The target was a GrpB family protein from saccharomyceta.

Target sequence: MRILIEPHKREWEGQFAKVRGELQQILKGVPILSIEHVGSTSIPGLLAKPVLDIDIVATRDILASARAAMVSAGYTDIGERGVPDRYSFLQPGYDLEGFTGGEGEMGGMRRNTYVILEGSIALKNHRDLKRVLLQHDDLRDEYSEAKKRIAAREVQDGDEYCRGKNEVMLKILQRAGWIEAELDEVRKANE

Starting nanobody (both chains numbered sequentially, not by an antibody scheme): QVQLQESGGGLVQPGGSLRLSCAASGRTFGSNVMGWFRQAPGKGREFVASITRRGDSTDYTDSVKGRFTISRDNAKNTMYLQMNNLKPEDTATYYCARITSNPYDFDDELEFHWGQGTQVTVSS

Computed backbone of the complex, before any changes:
């Protein structure tokens, strides 16, 4: 498969704000801590697939309530998918049998949506990667170049795409101050 | 490309047990996050359980916690779902899946590679 990446688009900020507003209504009465735009579409100047990444930050005592609210709103719970304390959801208008059309009125922009636990290494990962990529042009450029190199050739699947970026990702986390024990956890999970 | 084959479905009475197997061919099983999903008549496919590449972490949907156990044997390229205390609402076609996962990458990819499914019917 070929990976389609684009220069950053300001409209992604507006699309996140729209989805955030919808999620606030869905989670009304569930005391979540925040809804955060993460991932490459949240970084001006970074090449990205046009897919939002969204963290709904929760504590463990409200996790079940947050997961239930998402399902009641038409999201599909797909569990942790091998990432402890990060619970993945498929947006309304999509299901596990695939999505064959483009973005529809019900679905909005394509997005990866997570309920993610406060204090988790998964949340630390998302926040630290964003912080470093916002502040360091050299690493932002290096990450974009890694994406271009992978996108210039046909990869077997999404796992190959992600492995091709892993070395740069670990360098970014090192710049963020991650210690070797934390980096080892990331390496084990990304193997 | 991974080819997945489920087995072990059948008809069972409420309170009974079944063990599903998912055999993989092609690339090694140990490099993949794997899961079980199910689809009841007239409903969408839903998450049941998942297991990490090394088998060191599992997740379950709430309705099966304490009754179902996912496991894997990477030497045999096989994943299992032990289903105990089965209930009529567990009736569904059960699918094994290879799930793409980039656990701590900034950009996530979501792809599923499905088996053909095996029928589980829980009825008196």
């Amino acid at each position: 498969m070929r990976i389609l990446i684009e220069p950053h688009k300001r409209e992604w900020e507006g699309q996140f704000a729209k989805v955030r507003g919808e999620l606030q209504q869905i989670l009304k009465g569930v005391p979540i801590l925040s809804i955060e735009h993460v991932g490459s579409t949240s970084i001006p100047g970074l090449l990205a697939k046009p897919v939002l990444d969204i963290d709904i930050v929760a504590t463990r005592d409200i996790l079940a309530s947050a997961r239930a609210a998402m399902v009641s709103a038409g999201y599909t719970d797909i569990g942790e998918r091998g990432v402890p304390d990060r619970y993945s959801f498929l947006q309304p208008g999509y299901d596990l049998e695939g999505f064959t059309g483009g973005e529809g009125e019900m679905g909005g922009m394509r997005r990866n949506t997570y309920v993610i636990l406060e204090g988790s290494i998964a949340l630390k990962n998302h926040r630290d990667l964003k912080r470093v990529l916002l502040q360091h042009d050299d690493l932002r450029d290096e990450y974009s170049e890694a994406k271009k190199r992978i996108a210039a050739r046909e990869v077997q699947d999404g796992d190959e795409y992600c492995r091709g970026k892993n070395e740069v990702m670990l360098k970014i986390l090192q710049r963020a101050g991650w210690i070797e024990a934390e980096l080892d956890e990331v390496r084990k999970a990304n193997e | 490309q991974v080819q997945l084959q489920e087995s072990g479905g059948g008809l069972v009475q409420p309170g009974g047990s079944l063990r599903l197997s998912c055999a993989a061919s092609g690339r090694t099983f140990g490099s993949n996050v794997m899961g079980w999903f199910r689809q009841a008549p007239g409903k969408g496919r839903e998450f049941v359980a998942s297991i990490t590449r090394r088998g060191d972490s599992t997740d379950y949907t709430d309705s099966v916690k304490g009754r179902f156990t996912i496991s894997r044997d990477n030497a045999k390229n096989t994943m299992y779902l032990q289903m105990n205390n089965l209930k009529p609402e567990d009736t569904a076609t059960y699918y094994c899946a290879r799930i793409t996962s980039n656990p701590y990458d900034f950009d996530d990819e979501l792809e599923f590679h499905w088996g053909q499914g095996t029928q589980v019917t829980v009825s008196s």

All structures and outcomes here were computed predictions, with no affinity measured.

## Round 1

Two CDR3 swaps were made, Phe106 to Tyr and Leu110 to Val. Phe106 had occupied a pocket lined by the target's Gly39, Ile43, Leu129 and Leu133, and Leu110 had touched target Ile78 and Arg81. The pair was predicted to boost binding and gave the new parent sequence. Tyr106 hydrogen-bonded to the backbone of target His126 and Lys130, while Val110 added target Leu90. Either swap could have supplied the gain.

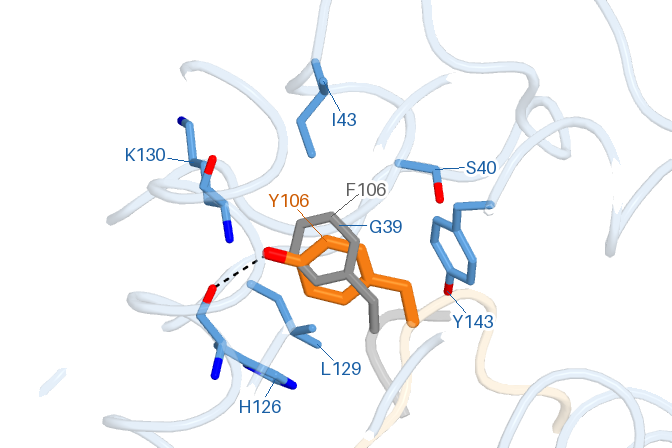
Phe106 to Tyr near target His126, Leu129 and Lys130, with the old side chain gray, the new one orange and target residues blue. In every panel, a dashed line is a polar contact in that particular model; a bond that most other predictions lack is treated as absent in the text.

## Round 2

This round combined Ser57 to Gly, Asn102 to Ile and Asp108 to Gly. Ser57, in CDR2, had grazed the target. In CDR3, Asn102 had contacted target Arg86 and Cys162, and Asp108 had formed salt bridges with Arg81 and Arg86. Predicted affinity was much lower. Gly57 made no steady contact, Ile102 reached target Asp159 and Arg163, and Gly108 kept only a backbone bond to Asn112. Losing the carboxylate between two arginines was a likely cost.

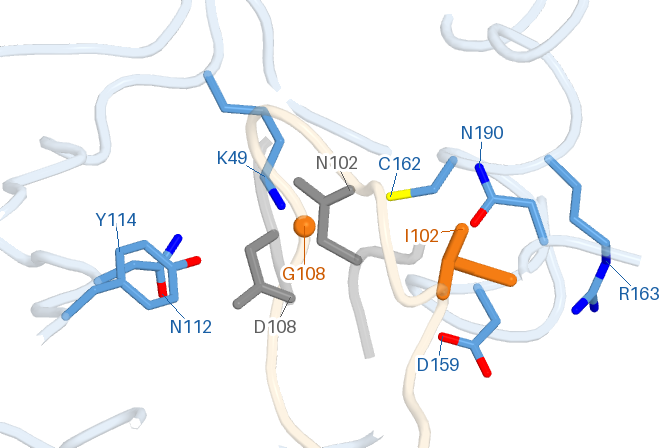
Asp108 to Gly and Asn102 to Ile, with target Asn112, Tyr114 and Cys162.

## Round 3

Ser57 to Arg was paired with Thr100 to Ser in CDR3. Ser57 had brushed target Glu80 and Pro84, while Thr100 had touched Asp157 and Asp159 and bonded to Arg81 through its backbone. The swaps were predicted to be neutral and were not kept. Arg57 formed salt bridges with target Glu80 and Asp85, and Ser100 added a bond to Arg81 but left both aspartates. Gains and losses may have cancelled.

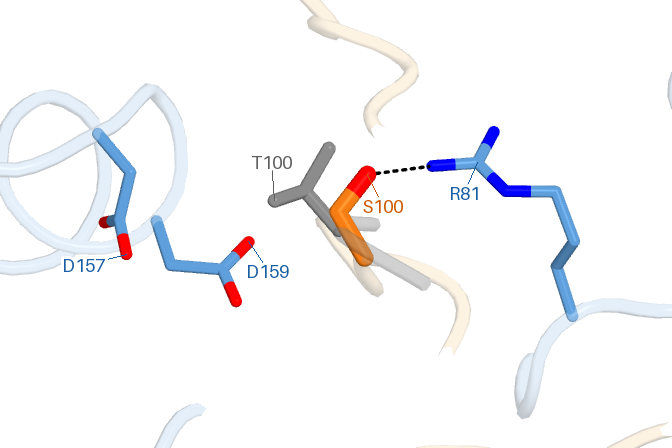
Thr100 to Ser, with target Arg81, Asp157 and Asp159.

## Round 4

The swaps were Ser31 to Arg, Asn102 to Gly and Tyr104 to Phe. Ser31, in CDR1, had skimmed target Glu191, and Asn102 had met Arg86 and Cys162. Tyr104, in CDR3, had rested on a nonpolar patch including target Val83, Ile121, Val186 and Ala189. Predicted affinity was about the same, and the parent sequence stayed. Arg31 found no steady partner, and Gly102 bonded backbone to backbone with target Arg81. Phe104 covered the same patch, suggesting that the hydroxyl was dispensable.

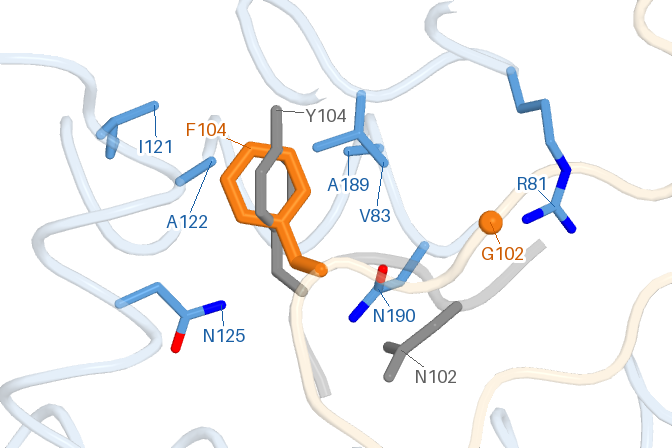
Tyr104 to Phe and Asn102 to Gly, with target Arg81, Val83 and Ile121.

## Round 5

Val33 to Leu, in CDR1, came with Tyr106 to Phe. Val33 had lain against target Arg81 and Gly82, and Tyr106 had bonded to the backbone of His126 and Lys130. Together they were predicted to diminish binding and were dropped. Leu33 touched only target Arg81, and Phe106 filled the pocket without those bonds. Crowding at 33 or an unsatisfied target backbone near 106 could have been responsible.

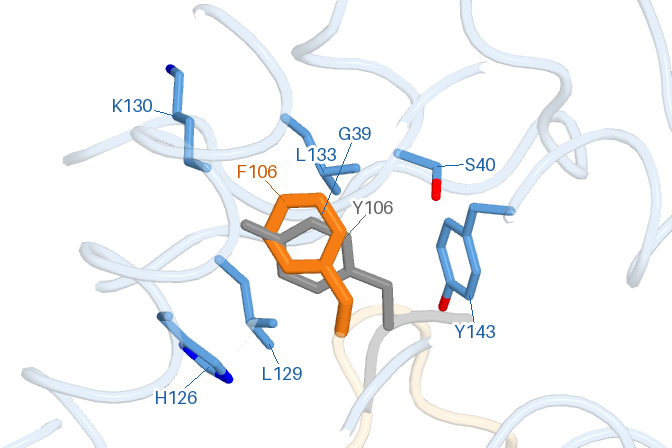
Tyr106 to Phe, with target His126, Leu129 and Lys130.

## Round 6

Next came Ser57 to Asn, Thr100 to Ser and Tyr104 to Asp. Ser57 had been near target Glu80, Thr100 against Arg81, Asp157 and Asp159, and Tyr104 on the nonpolar patch. The set was predicted to be tolerated but was not adopted. Asn57 bonded to target Glu80 and Ser100 to Arg81, while Asp104 left the patch and only grazed Asn166, Met169 and Asn190. The contacts did not explain why losing the ring cost so little.

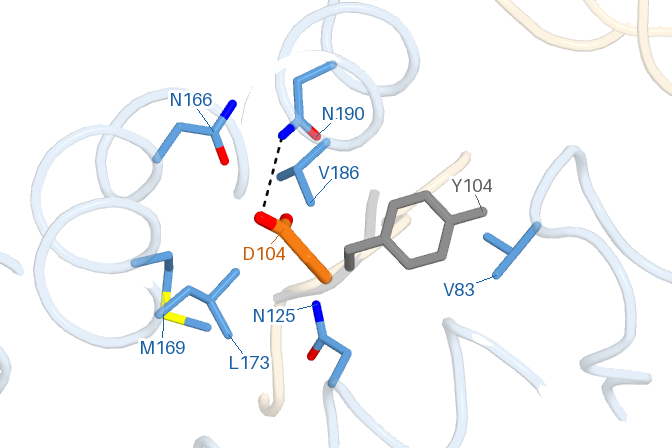
Tyr104 to Asp, with target Val83, Asn166, Met169 and Asn190.

## Round 7

Tyr106 to Phe was tried with Glu109 to Asp in CDR3. Tyr106 had bonded to target His126 and Lys130, and Glu109 had formed a salt bridge with Lys49 and contacted Arg81 and Gly158. This combination was predicted to be deleterious and was discarded. Phe106 again lacked the hydroxyl's bonds, and Asp109 retained only the salt bridge. Phe106 was the suspect shared with round 5, although the shorter acid may also have contributed.

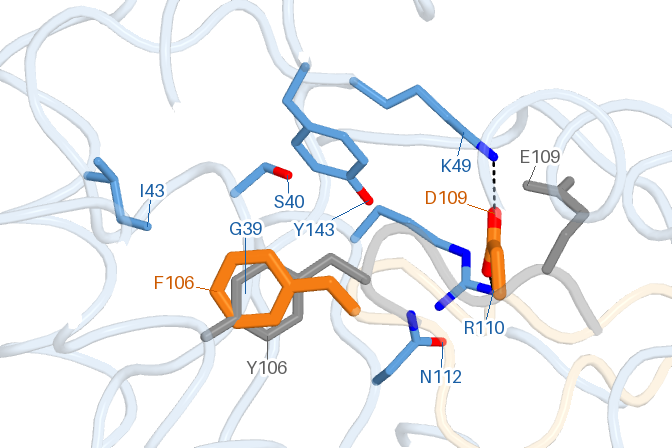
Tyr106 to Phe and Glu109 to Asp, with target Gly39, Ile43 and Lys49.

## Round 8

Ser101 to Glu and Tyr104 to Trp both enlarged CDR3 side chains. Ser101 had hydrogen-bonded to target Arg81 and Asp159, and Tyr104 had covered the patch around Ile121. The pair was predicted to be severely damaging and was set aside. Glu101 gained a salt bridge with target Arg81 but lost both hydrogen bonds, while Trp104 touched the same patch. Extra bulk, or a new acid near target Asp159, may have disturbed the loop's fit.

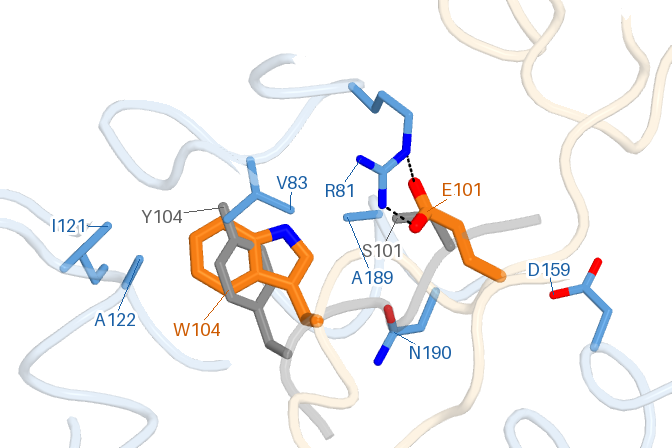
Tyr104 to Trp and Ser101 to Glu, with target Arg81, Ile121 and Asp159.

## Round 9

This round made Thr52 to Ile in CDR2, Ser101 to Pro and Asp108 to Glu. Thr52 had touched target Gly82, Ser101 had bonded to Arg81 and Asp159, and Asp108 had engaged Arg81, Arg86, Asn112 and Tyr114. Predicted affinity was far lower, so the parent sequence remained. Ile52 still met target Gly82, Pro101 touched Asp159 without hydrogen bonding, and Glu108 held only Arg81. Proline lacks a backbone NH and glutamate is longer than aspartate, so both plausibly broke precise polar arrangements.

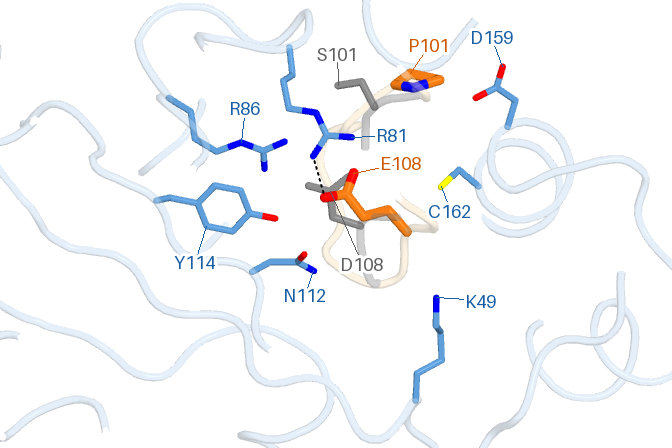
Asp108 to Glu and Ser101 to Pro, with target Arg81, Arg86, Tyr114 and Asp159.

## Round 10

Ser50 to Gln, in CDR2, accompanied Asp107 to Thr, in CDR3. Ser50 had lightly touched target Glu80 and Arg81. Asp107 had formed salt bridges with target Lys147 and Lys165 and hydrogen bonds with Ser40 and Tyr161. The swaps were predicted to diminish binding sharply and were not retained. Gln50 bonded to the backbone of target Ile78 and Arg81, but Thr107 made only glancing contacts. Removing the charge beside two lysines was the likelier cause.

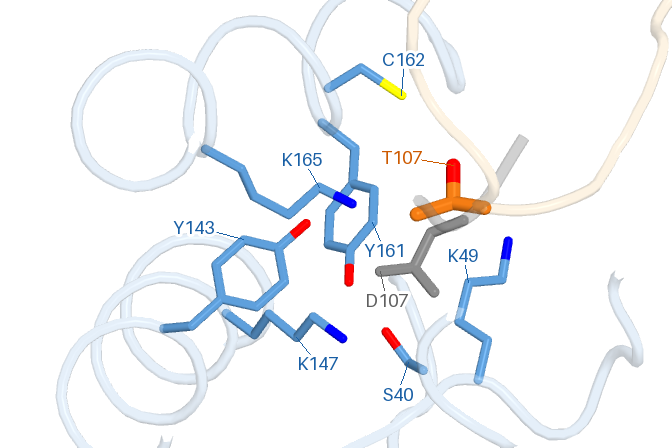
Asp107 to Thr, with target Ser40, Lys147, Tyr161 and Lys165.

## Round 11

Here the swaps were Ser31 to Thr and Tyr106 to Leu. Ser31 had grazed target Glu191, and Tyr106 had anchored its hydroxyl in the pocket around Leu129. They were predicted to be neutral, leaving the parent sequence in place. Thr31 had no steady contact, while Leu106 touched target Gly39, Ile43, Leu129, Leu133 and Tyr143. Nonpolar packing apparently sufficed without the hydroxyl, so lost hydrogen bonds could not fully explain the Phe106 results.

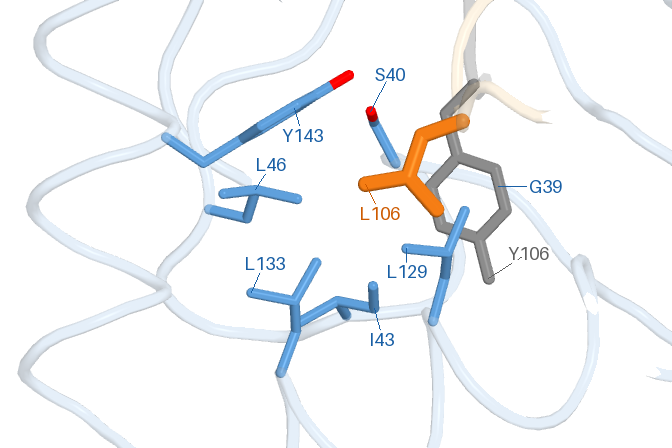
Tyr106 to Leu, with target Ile43, Leu129, Leu133 and Tyr143.

## Round 12

Val33 to Met was joined by Tyr104 to Phe. Val33 had contacted target Arg81 and Gly82, and Tyr104 the nonpolar patch. The result was predicted to be strongly deleterious and was not carried forward. Met33 touched only target Arg81, Phe104 kept most of the patch, and the binder's Ile99 and Ser101 lost contacts with Arg81. Since Phe104 had been tolerated in round 4, suspicion fell on the longer side chain at 33.

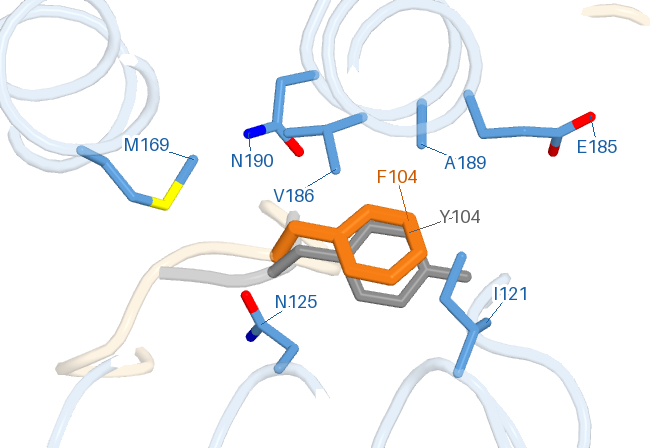
Tyr104 to Phe, with target Ile121, Asn125, Val186 and Ala189.

## Round 13

This round paired Tyr106 to Pro with Glu109 to Val. Tyr106 had filled the pocket around target Leu129, and Glu109 had contacted Lys49, Arg81 and Gly158. The pair was predicted to be tolerated, and the parent sequence was unchanged. Pro106 shifted to target Val38, Asp53 and His126, and Val109 lay against Gly158 and Tyr161. The binder's Asp107 took over the salt bridge with target Lys49, which may have compensated.

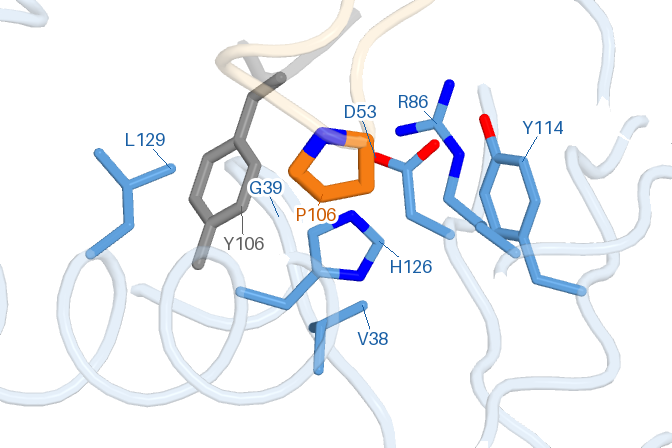
Tyr106 to Pro, with target Val38, Asp53, Tyr114 and His126.

## Round 14

The swaps were Asp59 to Tyr in CDR2, and Tyr106 to Asn and Phe112 to Leu in CDR3. Asp59 had formed a salt bridge with target Arg67, Tyr106 had occupied its pocket, and Phe112 had touched Ile78 and Leu96. The trio was predicted to be damaging and was dropped. Tyr59 touched only target Glu80, Asn106 bonded to Ser40 and Tyr143, and Leu112 reached only Leu90. The lost salt bridge and reduced nonpolar contact could both have mattered.

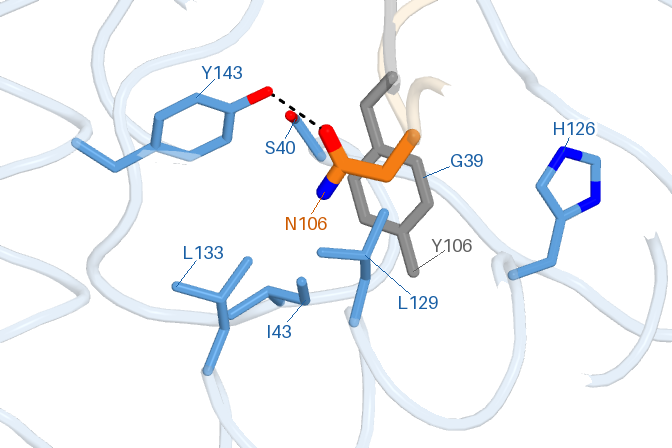
Tyr106 to Asn, with target Ser40, Leu129 and Tyr143.

## Round 15

Ser57 to Arg, Asn102 to Gly and Tyr104 to Phe were combined. Ser57 had brushed target Glu80 and Pro84, Asn102 had met Arg86 and Cys162, and Tyr104 had covered the nonpolar patch. The set was predicted to be advantageous and became the parent sequence. Arg57 formed salt bridges with target Glu80 and Asp85, Gly102 bonded to the Arg81 backbone, and Phe104 held the patch. Comparison with round 4 pointed to Arg57, though round 3 suggested that its benefit depended on the accompanying swaps.

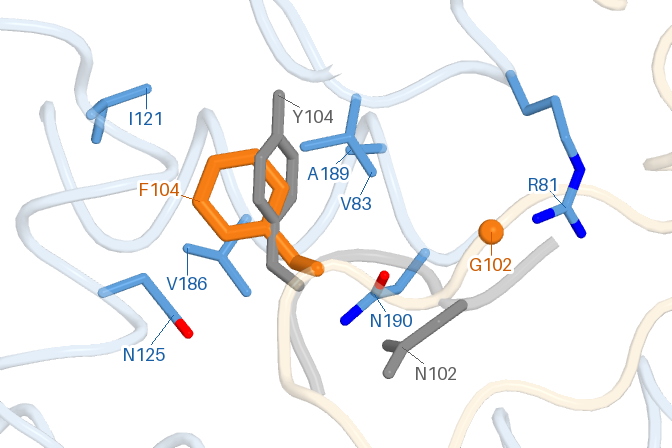
Tyr104 to Phe and Asn102 to Gly, with target Arg81, Val83, Ile121 and Asn190.

## Round 16

Ser31 to Arg was made with Glu109 to Val. Ser31 had skimmed target Glu191, and Glu109 had paired with Lys49 and touched Gly158. Predicted affinity was higher, and both swaps entered the parent sequence. Val109 kept only target Gly158, and Arg31 sat near the like-charged Arg163, so their own contacts did not explain the gain. It may have been indirect, since the binder's Arg53 gained bonds to the backbone of target Lys188, Ala189 and Glu191.

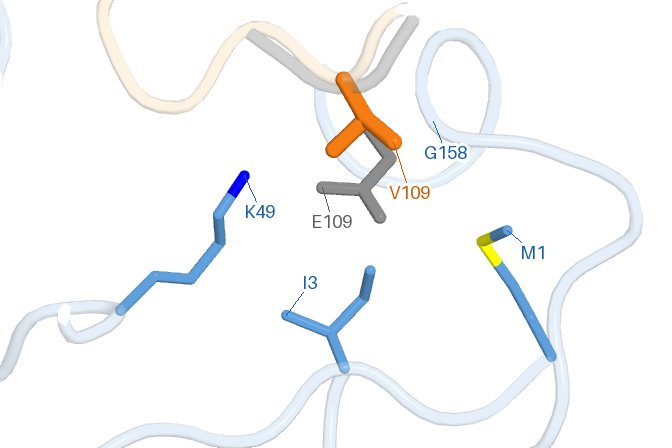
Glu109 to Val, with target Lys49 and Gly158.

## Round 17

The swaps were Arg57 to Thr, Thr100 to Ile and Phe104 to Trp. Arg57 had paired with target Glu80 and Asp85, Thr100 had hydrogen-bonded to Arg81, and Phe104 had covered the patch. They were predicted to diminish binding greatly and were discarded. Thr57 kept only target Pro84, Ile100 lost the side-chain bond to Arg81, and Trp104 stayed on the patch. The missing polar contacts were plausible causes, as was tryptophan's bulk.

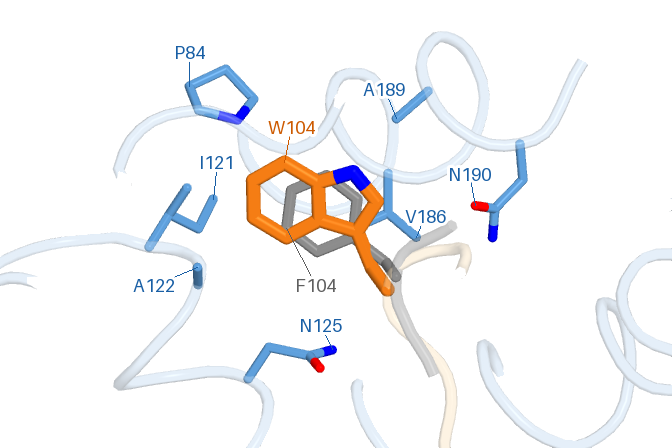
Phe104 to Trp, with target Pro84, Ile121, Val186 and Ala189.

## What the predictions favored

The best design came from round 16 and carried the swaps of rounds 1, 15 and 16. Its predicted affinity was far higher than the starting nanobody's, and its interface was modelled with confidence.

Final sequence: QVQLQESGGGLVQPGGSLRLSCAASGRTFGRNVMGWFRQAPGKGREFVASITRRGDRTDYTDSVKGRFTISRDNAKNTMYLQMNNLKPEDTATYYCARITSGPFDYDDVVEFHWGQGTQVTVSS

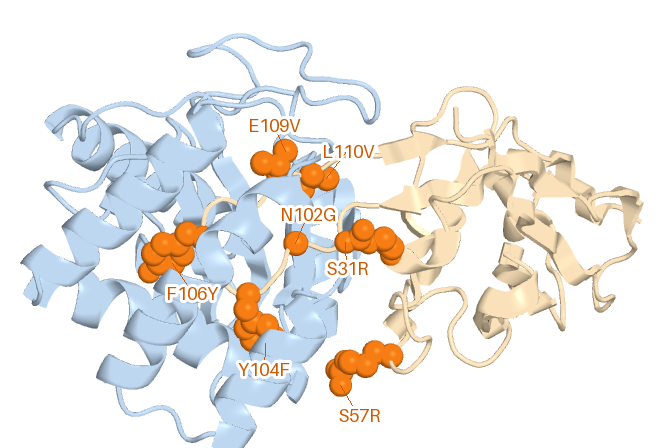
The final complex, with the target pale blue, the binder pale orange and side chains that differ from the start as orange spheres.

The predictions favored a CDR3 anchored by short acids: Asp107 against target Lys147 and Lys165, and Asp108 against Arg81 and Tyr114. They also favored small binder residues near target Arg81, namely Val33, Ser101 and Gly102. In CDR2, Arg57 suited target Glu80 and Asp85, and Asp59 suited Arg67.

Among the nonpolar contacts, the best design placed Phe104 on the target's Ile121 patch and Tyr106 in the Leu129 pocket, though neither ring was indispensable. Val110 and Phe112 covered target Ile78 and Leu90, and valine could stand in for the acid at binder position 109.

The predictions argued against replacing the binder's Asp107, Asp108 or Ser101, enlarging Val33, placing Trp at 104 or restoring Phe at 106. Each warning came from combined swaps, so none was established for a single residue.